# Mutating a nanobody against a DUF1488 family protein

The target, a DUF1488 family protein from Notoacmeibacter, or possibly one domain of it: MTVAGQADELLLTETSEGFIFRMEEGGHRMMVTIAWDALITLGAPMDPDRQRQFVRRRIPAFKMIARAPEFKNDRLRGRLRLSRRHMIALADSYD

The starting binder, a 113-residue nanobody: QVQLQESGGGLVQPGGSLRLSCAASGTTVSSNYVGWYRQAPGKERELVASINPSNYARYAESVEGRFTISRDNVKNTLYLQMNSLKPEDTAMYYCRDWTTKSWGQGTQVTVSS

Folding the sequences together gives this model.
Amino acid sequence: MTVAGQADELLLTETSEGFIFRMEEGGHRMMVTIAWDALITLGAPMDPDRQRQFVRRRIPAFKMIARAPEFKNDRLRGRLRLSRRHMIALADSYD
Amino acid sequence: QVQLQESGGGLVQPGGSLRLSCAASGTTVSSNYVGWYRQAPGKERELVASINPSNYARYAESVEGRFTISRDNVKNTLYLQMNSLKPEDTAMYYCRDWTTKSWGQGTQVTVSS
């Protein structure tokens, strides 16, 4: 039984800018940063110790957002930063 | 070696004010995720206020409007201004730096008539 998937999951990293995870899209690897202000907008717990699980549970949604057409150039650069304005735009499209 | 040292606690009457300080060394609190916890006897430690690396402050509902978290980059010090203090605010207050995973030793705040 292989553990290759564990290495990718262990790369959810806390930084001074927010949480970073890696994903693949169309054969390209990219880094996605979830900025601190985005987490506040999403209603993340104020306790940073609880924020890791909050982010981990939402990685599938962040991957879906990262695949959106407006981020094509970010995907080509291999880096995407999701900020408060991105979360506000997403919230406005939900009912 | 990271060290966090709280000060400014004491005995105060209800409605009074105190300012807690957390002096840091071995780290720079201005860009870190930092905050204040408190623990009353027999209760679990609770997060009271936090300020993230982007300088965004958040507060527990029980203290919002009365407490203000701030920091001074020159003095490398985190502050908690506590106004309109209530007996329920009586607790040991701890400085927390989540970036370095560090705790202070605590300073006692007692609000009593």

The target site spans strand residues Glu14 and Thr15, loop residues Ser16, Met46 and Asp47, and helical residues Trp36, Asp37, Ile40, Pro48 and Gln51. Numbering runs sequentially along each chain, without an antibody scheme.

All structures and binding outcomes here were computed, and none was measured. Each variant was compared with the parent sequence, the best design up to that point. The first parent had no reliable pose on the target.

## Arg58Lys and Arg96Phe

Arg58Lys in CDR2 with Arg96Phe in CDR3 scored below the parent sequence and was discarded. Neither design docked convincingly, so contacts could not explain the difference.

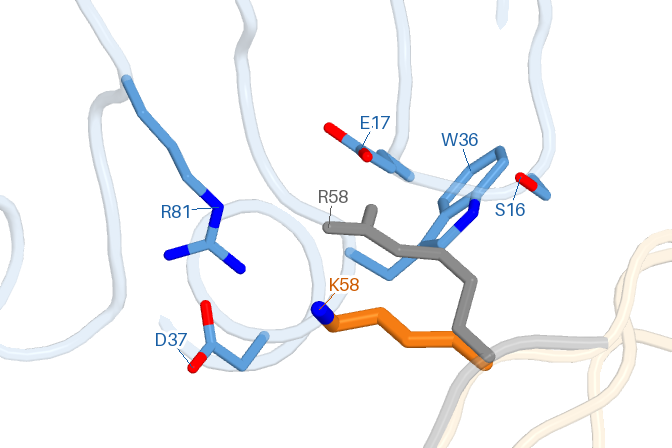
Arg58Lys near target Trp36 and Asp37, parent overlaid on the variant's pose, with the old side chain gray, the new one orange and target residues blue. Dashes in these pictures mark polar contacts in a single prediction; the description keeps to bonds found in a majority of the models.

## Tyr33Lys and Ser54Trp

Tyr33Lys in CDR1 and Ser54Trp in CDR2 together ranked lower and were dropped. One removed an aromatic ring and the other added one, but the pose remained too uncertain to interpret either.

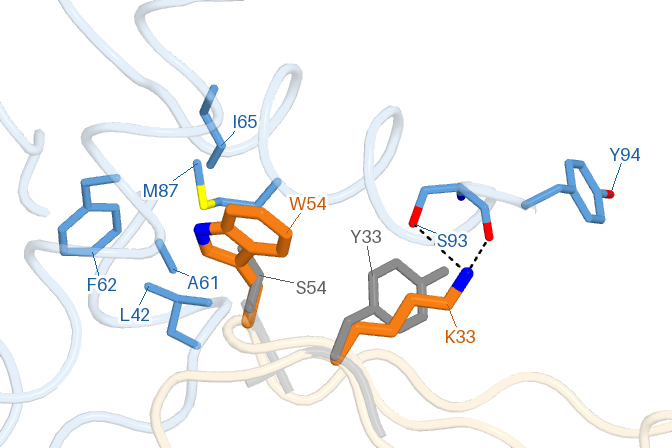
Tyr33Lys and Ser54Trp with target Leu42, Phe62 and Tyr94, parent overlaid on the variant's pose.

## Tyr33Phe and Tyr56Lys

Pairing Tyr33Phe with Tyr56Lys in CDR2 underperformed in silico, leaving the parent unchanged. Again, no dependable pose emerged to suggest why.

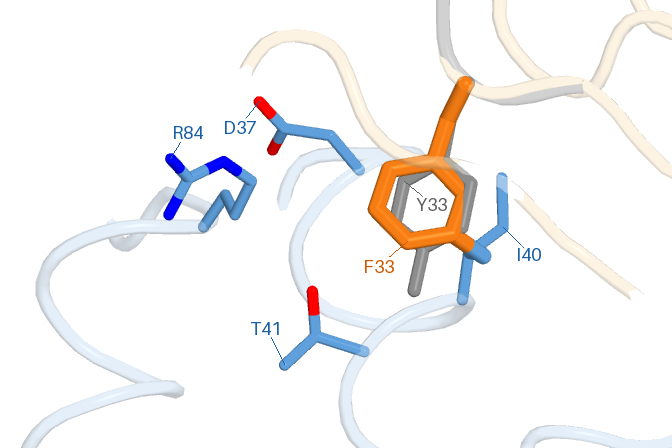
Tyr33Phe near target Asp37 and Ile40, parent overlaid on the variant's pose.

## Ser54Gln

Ser54Gln was predicted to improve binding and became the parent sequence. A credible pose appeared, with the glutamine against target Trp36. Glutamine reaches farther than serine, and its flat amide can lie against an aromatic ring, which may have helped settle the loop.

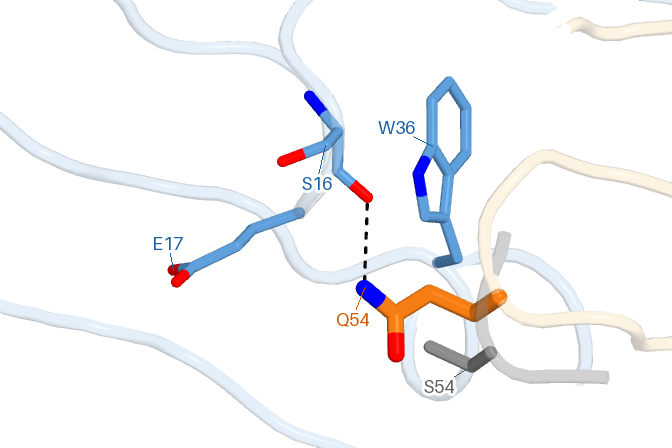
Ser54Gln beside target Ser16, Glu17 and Trp36.

## Tyr33Trp and Arg58Phe

Tyr33Trp with Arg58Phe ranked higher, and both were carried forward. Binder Tyr33 had touched target Trp36 and Pro48 and hydrogen-bonded to Gln51 and the Met46 backbone. Tryptophan instead lay against target Asp47, Pro48 and Gln51.

At binder position 58, phenylalanine lost arginine's hydrogen bond to the target Ala44 backbone, kept contact with Ile40 and Met46, and added Trp36 and Gln51. Binder Gln54 gained target Thr15 and Ser16, while binder Asn52 and Pro53 lost their packing. Better coverage of nonpolar surface plausibly outweighed the lost hydrogen bonds, though neither mutation could be credited alone.

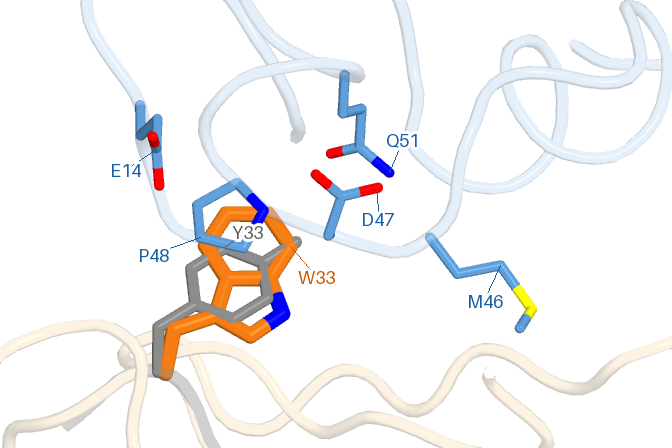
Tyr33Trp among target Met46, Asp47, Pro48 and Gln51, parent overlaid on the variant's pose.

## Tyr56Phe and Thr99Asn

The variant carrying Tyr56Phe and, in CDR3, Thr99Asn outperformed the parent in silico and replaced it. Tyrosine had met only target Trp36, whereas phenylalanine also reached Asp37 and Ile40. Losing the hydroxyl may have let the ring sit closer to this helix.

Binder Trp33 gained a hydrogen bond to the target Met46 backbone, and binder Phe58 left target Trp36. Position 99 made no consistent contact before or after, but the pairing left its contribution unresolved.

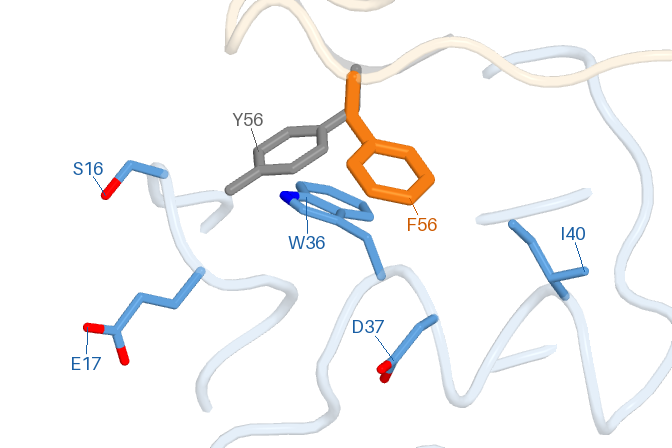
Tyr56Phe beside target Trp36, Asp37 and Ile40.

## Ser50Lys and Phe56Asp

Ser50Lys and Phe56Asp, both in CDR2, scored far below the parent and were rejected. The pose became unreliable. Binder Ser50 had hydrogen-bonded to the target Met46 backbone, where lysine might be too long, and aspartate would bring like charge near target Asp37. Either could have been responsible.

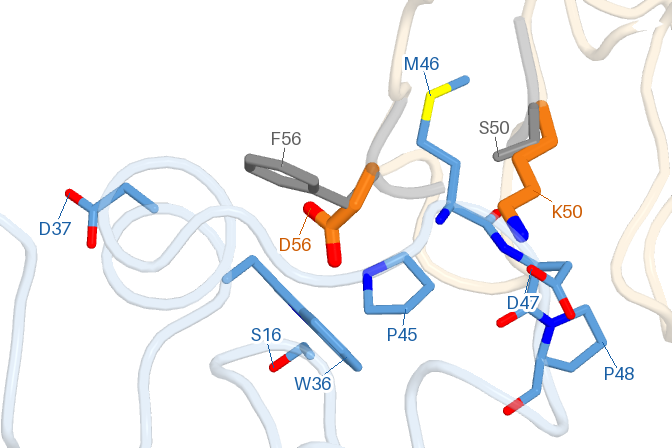
Ser50Lys and Phe56Asp near target Trp36, Asp37 and Met46, overlaid on the parent's pose.

## Phe56Leu

Phe56Leu was predicted to impair binding sharply, so phenylalanine stayed. Leucine still touched target Trp36 but lost Asp37 and Ile40. As a lone mutation, it suggested that hydrophobicity was insufficient here and that a broad, flat ring mattered.

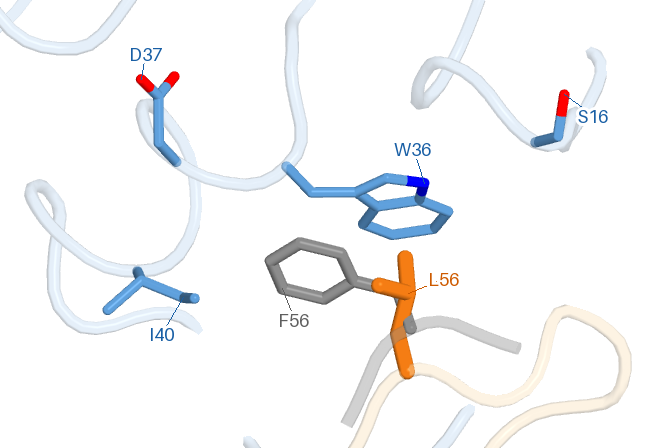
Phe56Leu beside target Trp36, Asp37 and Ile40.

## Gln54Ser and Phe58Gln

Gln54Ser combined with Phe58Gln ranked far lower and was set aside. Serine kept target Ser16, hydrogen-bonding to its backbone, but lost Thr15 and Trp36. Binder Gln58 retained target Met46 and hydrogen-bonded to Gln51, but lost Ile40.

Binder Trp33 traded target Asp47 and its Met46 hydrogen bond for Glu14 and Trp36, while binder Trp98 gained a hydrogen bond to target Asp47. The new polar bonds apparently did not repay the lost packing.

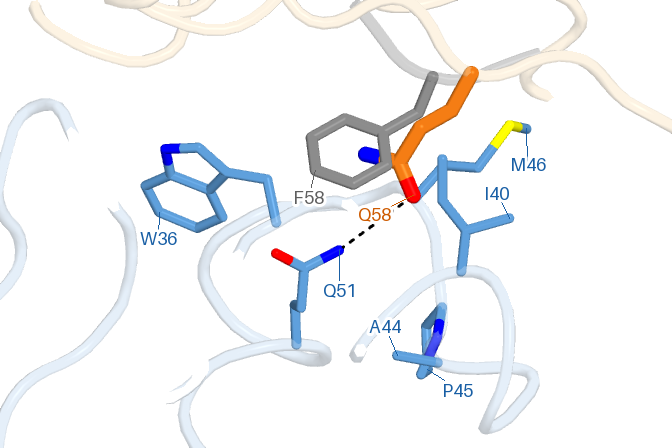
Phe58Gln among target Ile40, Met46 and Gln51.

## Phe56Met and Trp98Phe

Phe56Met with Trp98Phe in CDR3 underperformed badly in silico and was not kept. Methionine, like leucine, held only target Trp36, while phenylalanine at 98 preserved contact with target Asp47 and Pro48. That pointed toward position 56, without clearing the smaller ring at 98.

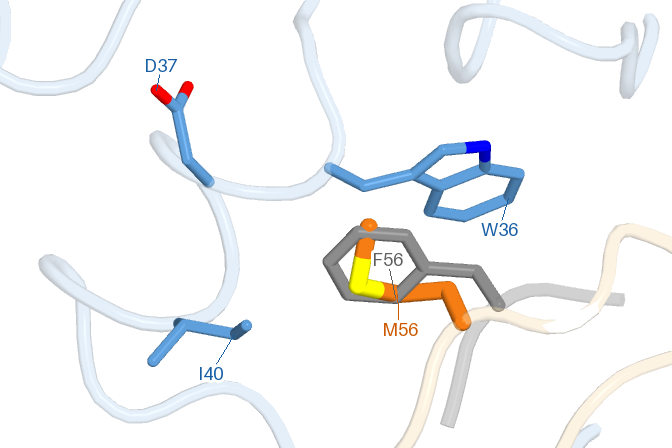
Phe56Met beside target Trp36, Asp37 and Ile40.

## Ser50Arg and Phe58Leu

Ser50Arg plus Phe58Leu scored far below the parent, which was retained. No trustworthy pose remained. Arginine may have crowded the spot where serine bonded to the target Met46 backbone, or leucine may have covered target Ile40, Met46 and Gln51 less well than the ring.

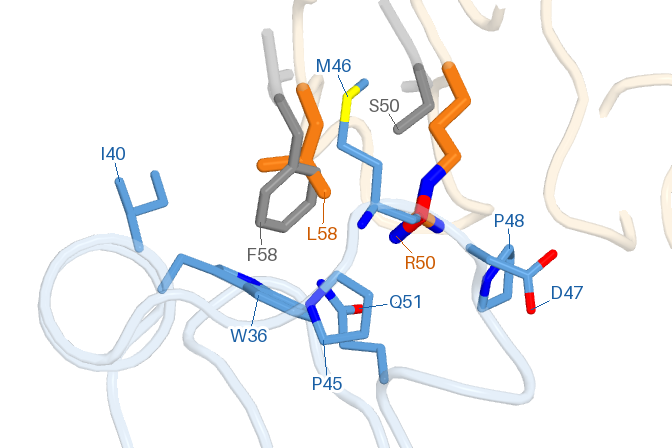
Ser50Arg and Phe58Leu near target Ile40, Met46 and Gln51.

## Gln54Lys

Gln54Lys ranked far lower and was discarded. Lysine still touched target Thr15 and Ser16, but lost Trp36, and the pose shifted. Length alone therefore seemed insufficient, and glutamine's neutral amide probably suited this spot better than a charged amine.

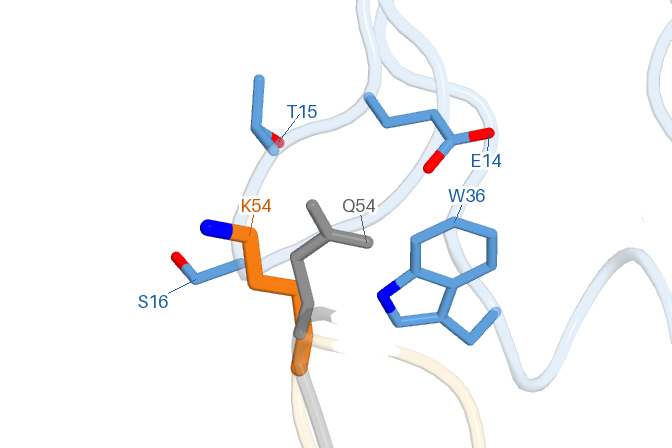
Gln54Lys near target Thr15, Ser16 and Trp36.

## Pro53Thr

Pro53Thr in CDR2 scored about level with the parent and was not adopted. Proline had no persistent target contact, whereas threonine hydrogen-bonded to target Glu14, and binder Gln54 gained a bond to the target Ser16 backbone. Such bonds may barely repay the cost of displacing water.

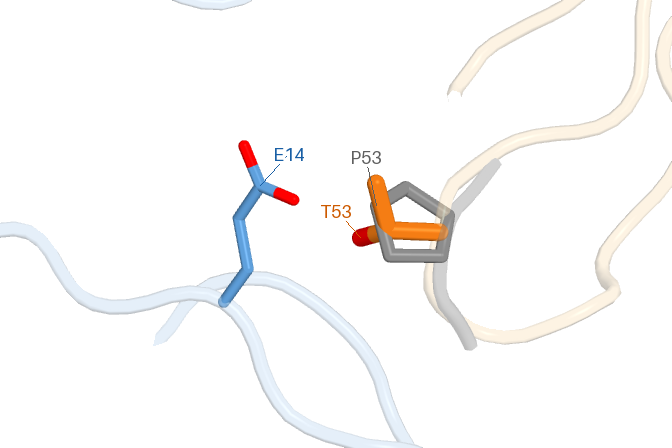
Pro53Thr beside target Glu14.

## Gln54Leu and Tyr59Ile

Together, Gln54Leu and Tyr59Ile in CDR2 were predicted to impair binding severely and were dropped. The binder no longer docked convincingly. Leucine may have fitted poorly against polar target Thr15 and Ser16. Binder Tyr59 had only grazed target Met46, but could have supported the loop's shape.

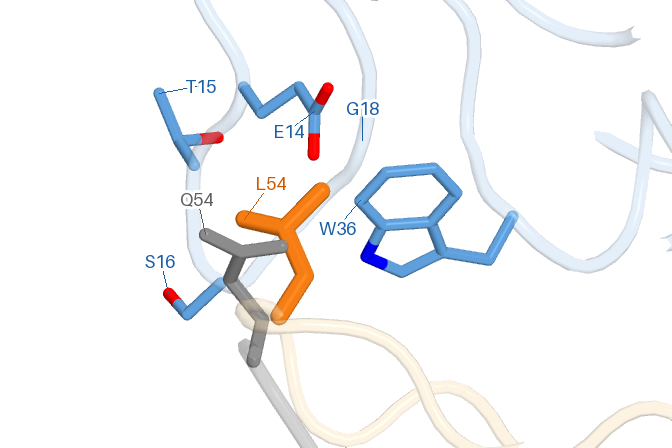
Gln54Leu near target Thr15, Ser16 and Trp36, overlaid on the parent's pose.

## Ser50Thr and Phe56Met

Ser50Thr with Phe56Met ranked far below the parent and was rejected, with no reliable pose. Threonine kept a hydroxyl but added a methyl group near the target Met46 backbone. Since methionine also removed the ring that met target Trp36, Asp37 and Ile40, threonine's own effect remained unknown.

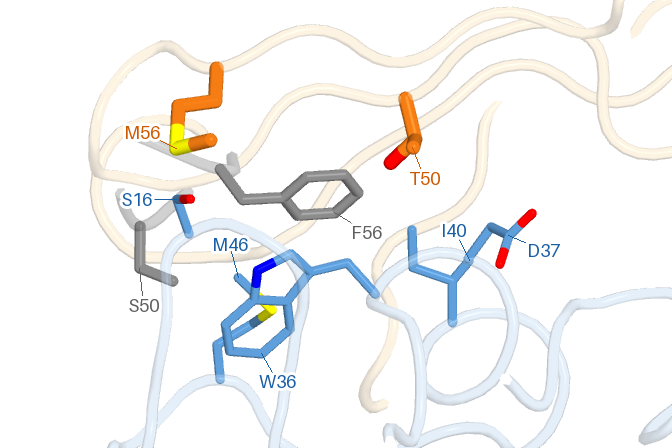
Ser50Thr and Phe56Met near target Trp36, Ile40 and Met46.

## Pro53Leu and Phe56Pro

Pro53Leu and Phe56Pro underperformed heavily in silico, so the parent stood. The pose was again uncertain. Proline at binder position 56 removed the ring facing target Trp36 and may have distorted CDR2, obscuring any effect of leucine at 53.

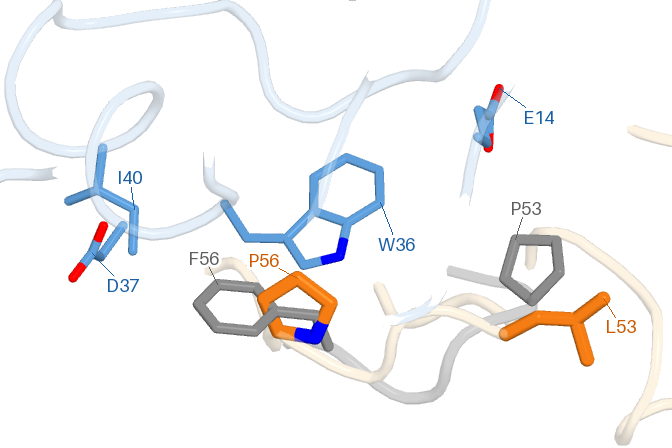
Pro53Leu and Phe56Pro near target Glu14, Trp36 and Ile40, overlaid on the parent's pose.

## The overall best design

The best design carried Tyr33Trp, Ser54Gln, Tyr56Phe, Arg58Phe and Thr99Asn. It ranked far higher than the start, with moderate confidence in its predicted interface.

Its sequence was: QVQLQESGGGLVQPGGSLRLSCAASGTTVSSNWVGWYRQAPGKERELVASINPQNFAFYAESVEGRFTISRDNVKNTLYLQMNSLKPEDTAMYYCRDWNTKSWGQGTQVTVSS

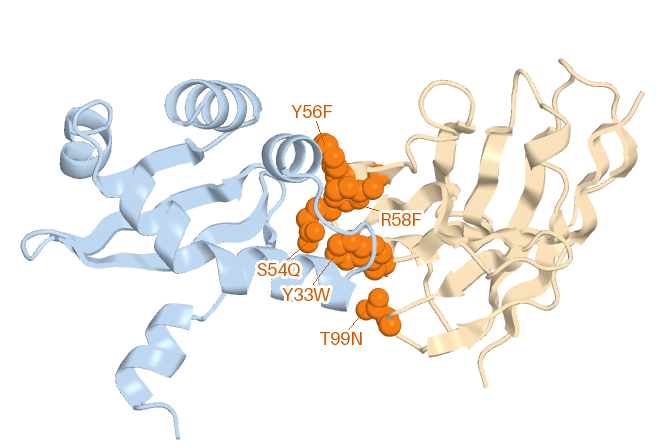
The final complex, with the target pale blue, the binder pale orange and side chains differing from the start as orange spheres.

## What this target wants from a binder

The predictions favored aromatic packing centered on CDR2. Binder Phe56 covered target Trp36, Asp37 and Ile40, and binder Phe58 covered target Ile40, Met46 and Gln51. Binder Trp33 and Trp98 met target Asp47 and Pro48, with framework Leu47 resting against target Met46 and Asp47.

The favored polar side chains were neutral: binder Gln54 against target Thr15, Ser16 and Trp36, and small binder Ser50, which joined Trp33 in hydrogen-bonding to the target Met46 backbone.

Single mutations supported the ring at 56 and glutamine at 54 most directly, while preferences at 33, 50, 58 and 98 rested on paired changes. The predictions disfavored nonaromatic replacements at 56 or 58, lysine at 54, long charged side chains at 50, and trading packing for extra hydrogen bonds.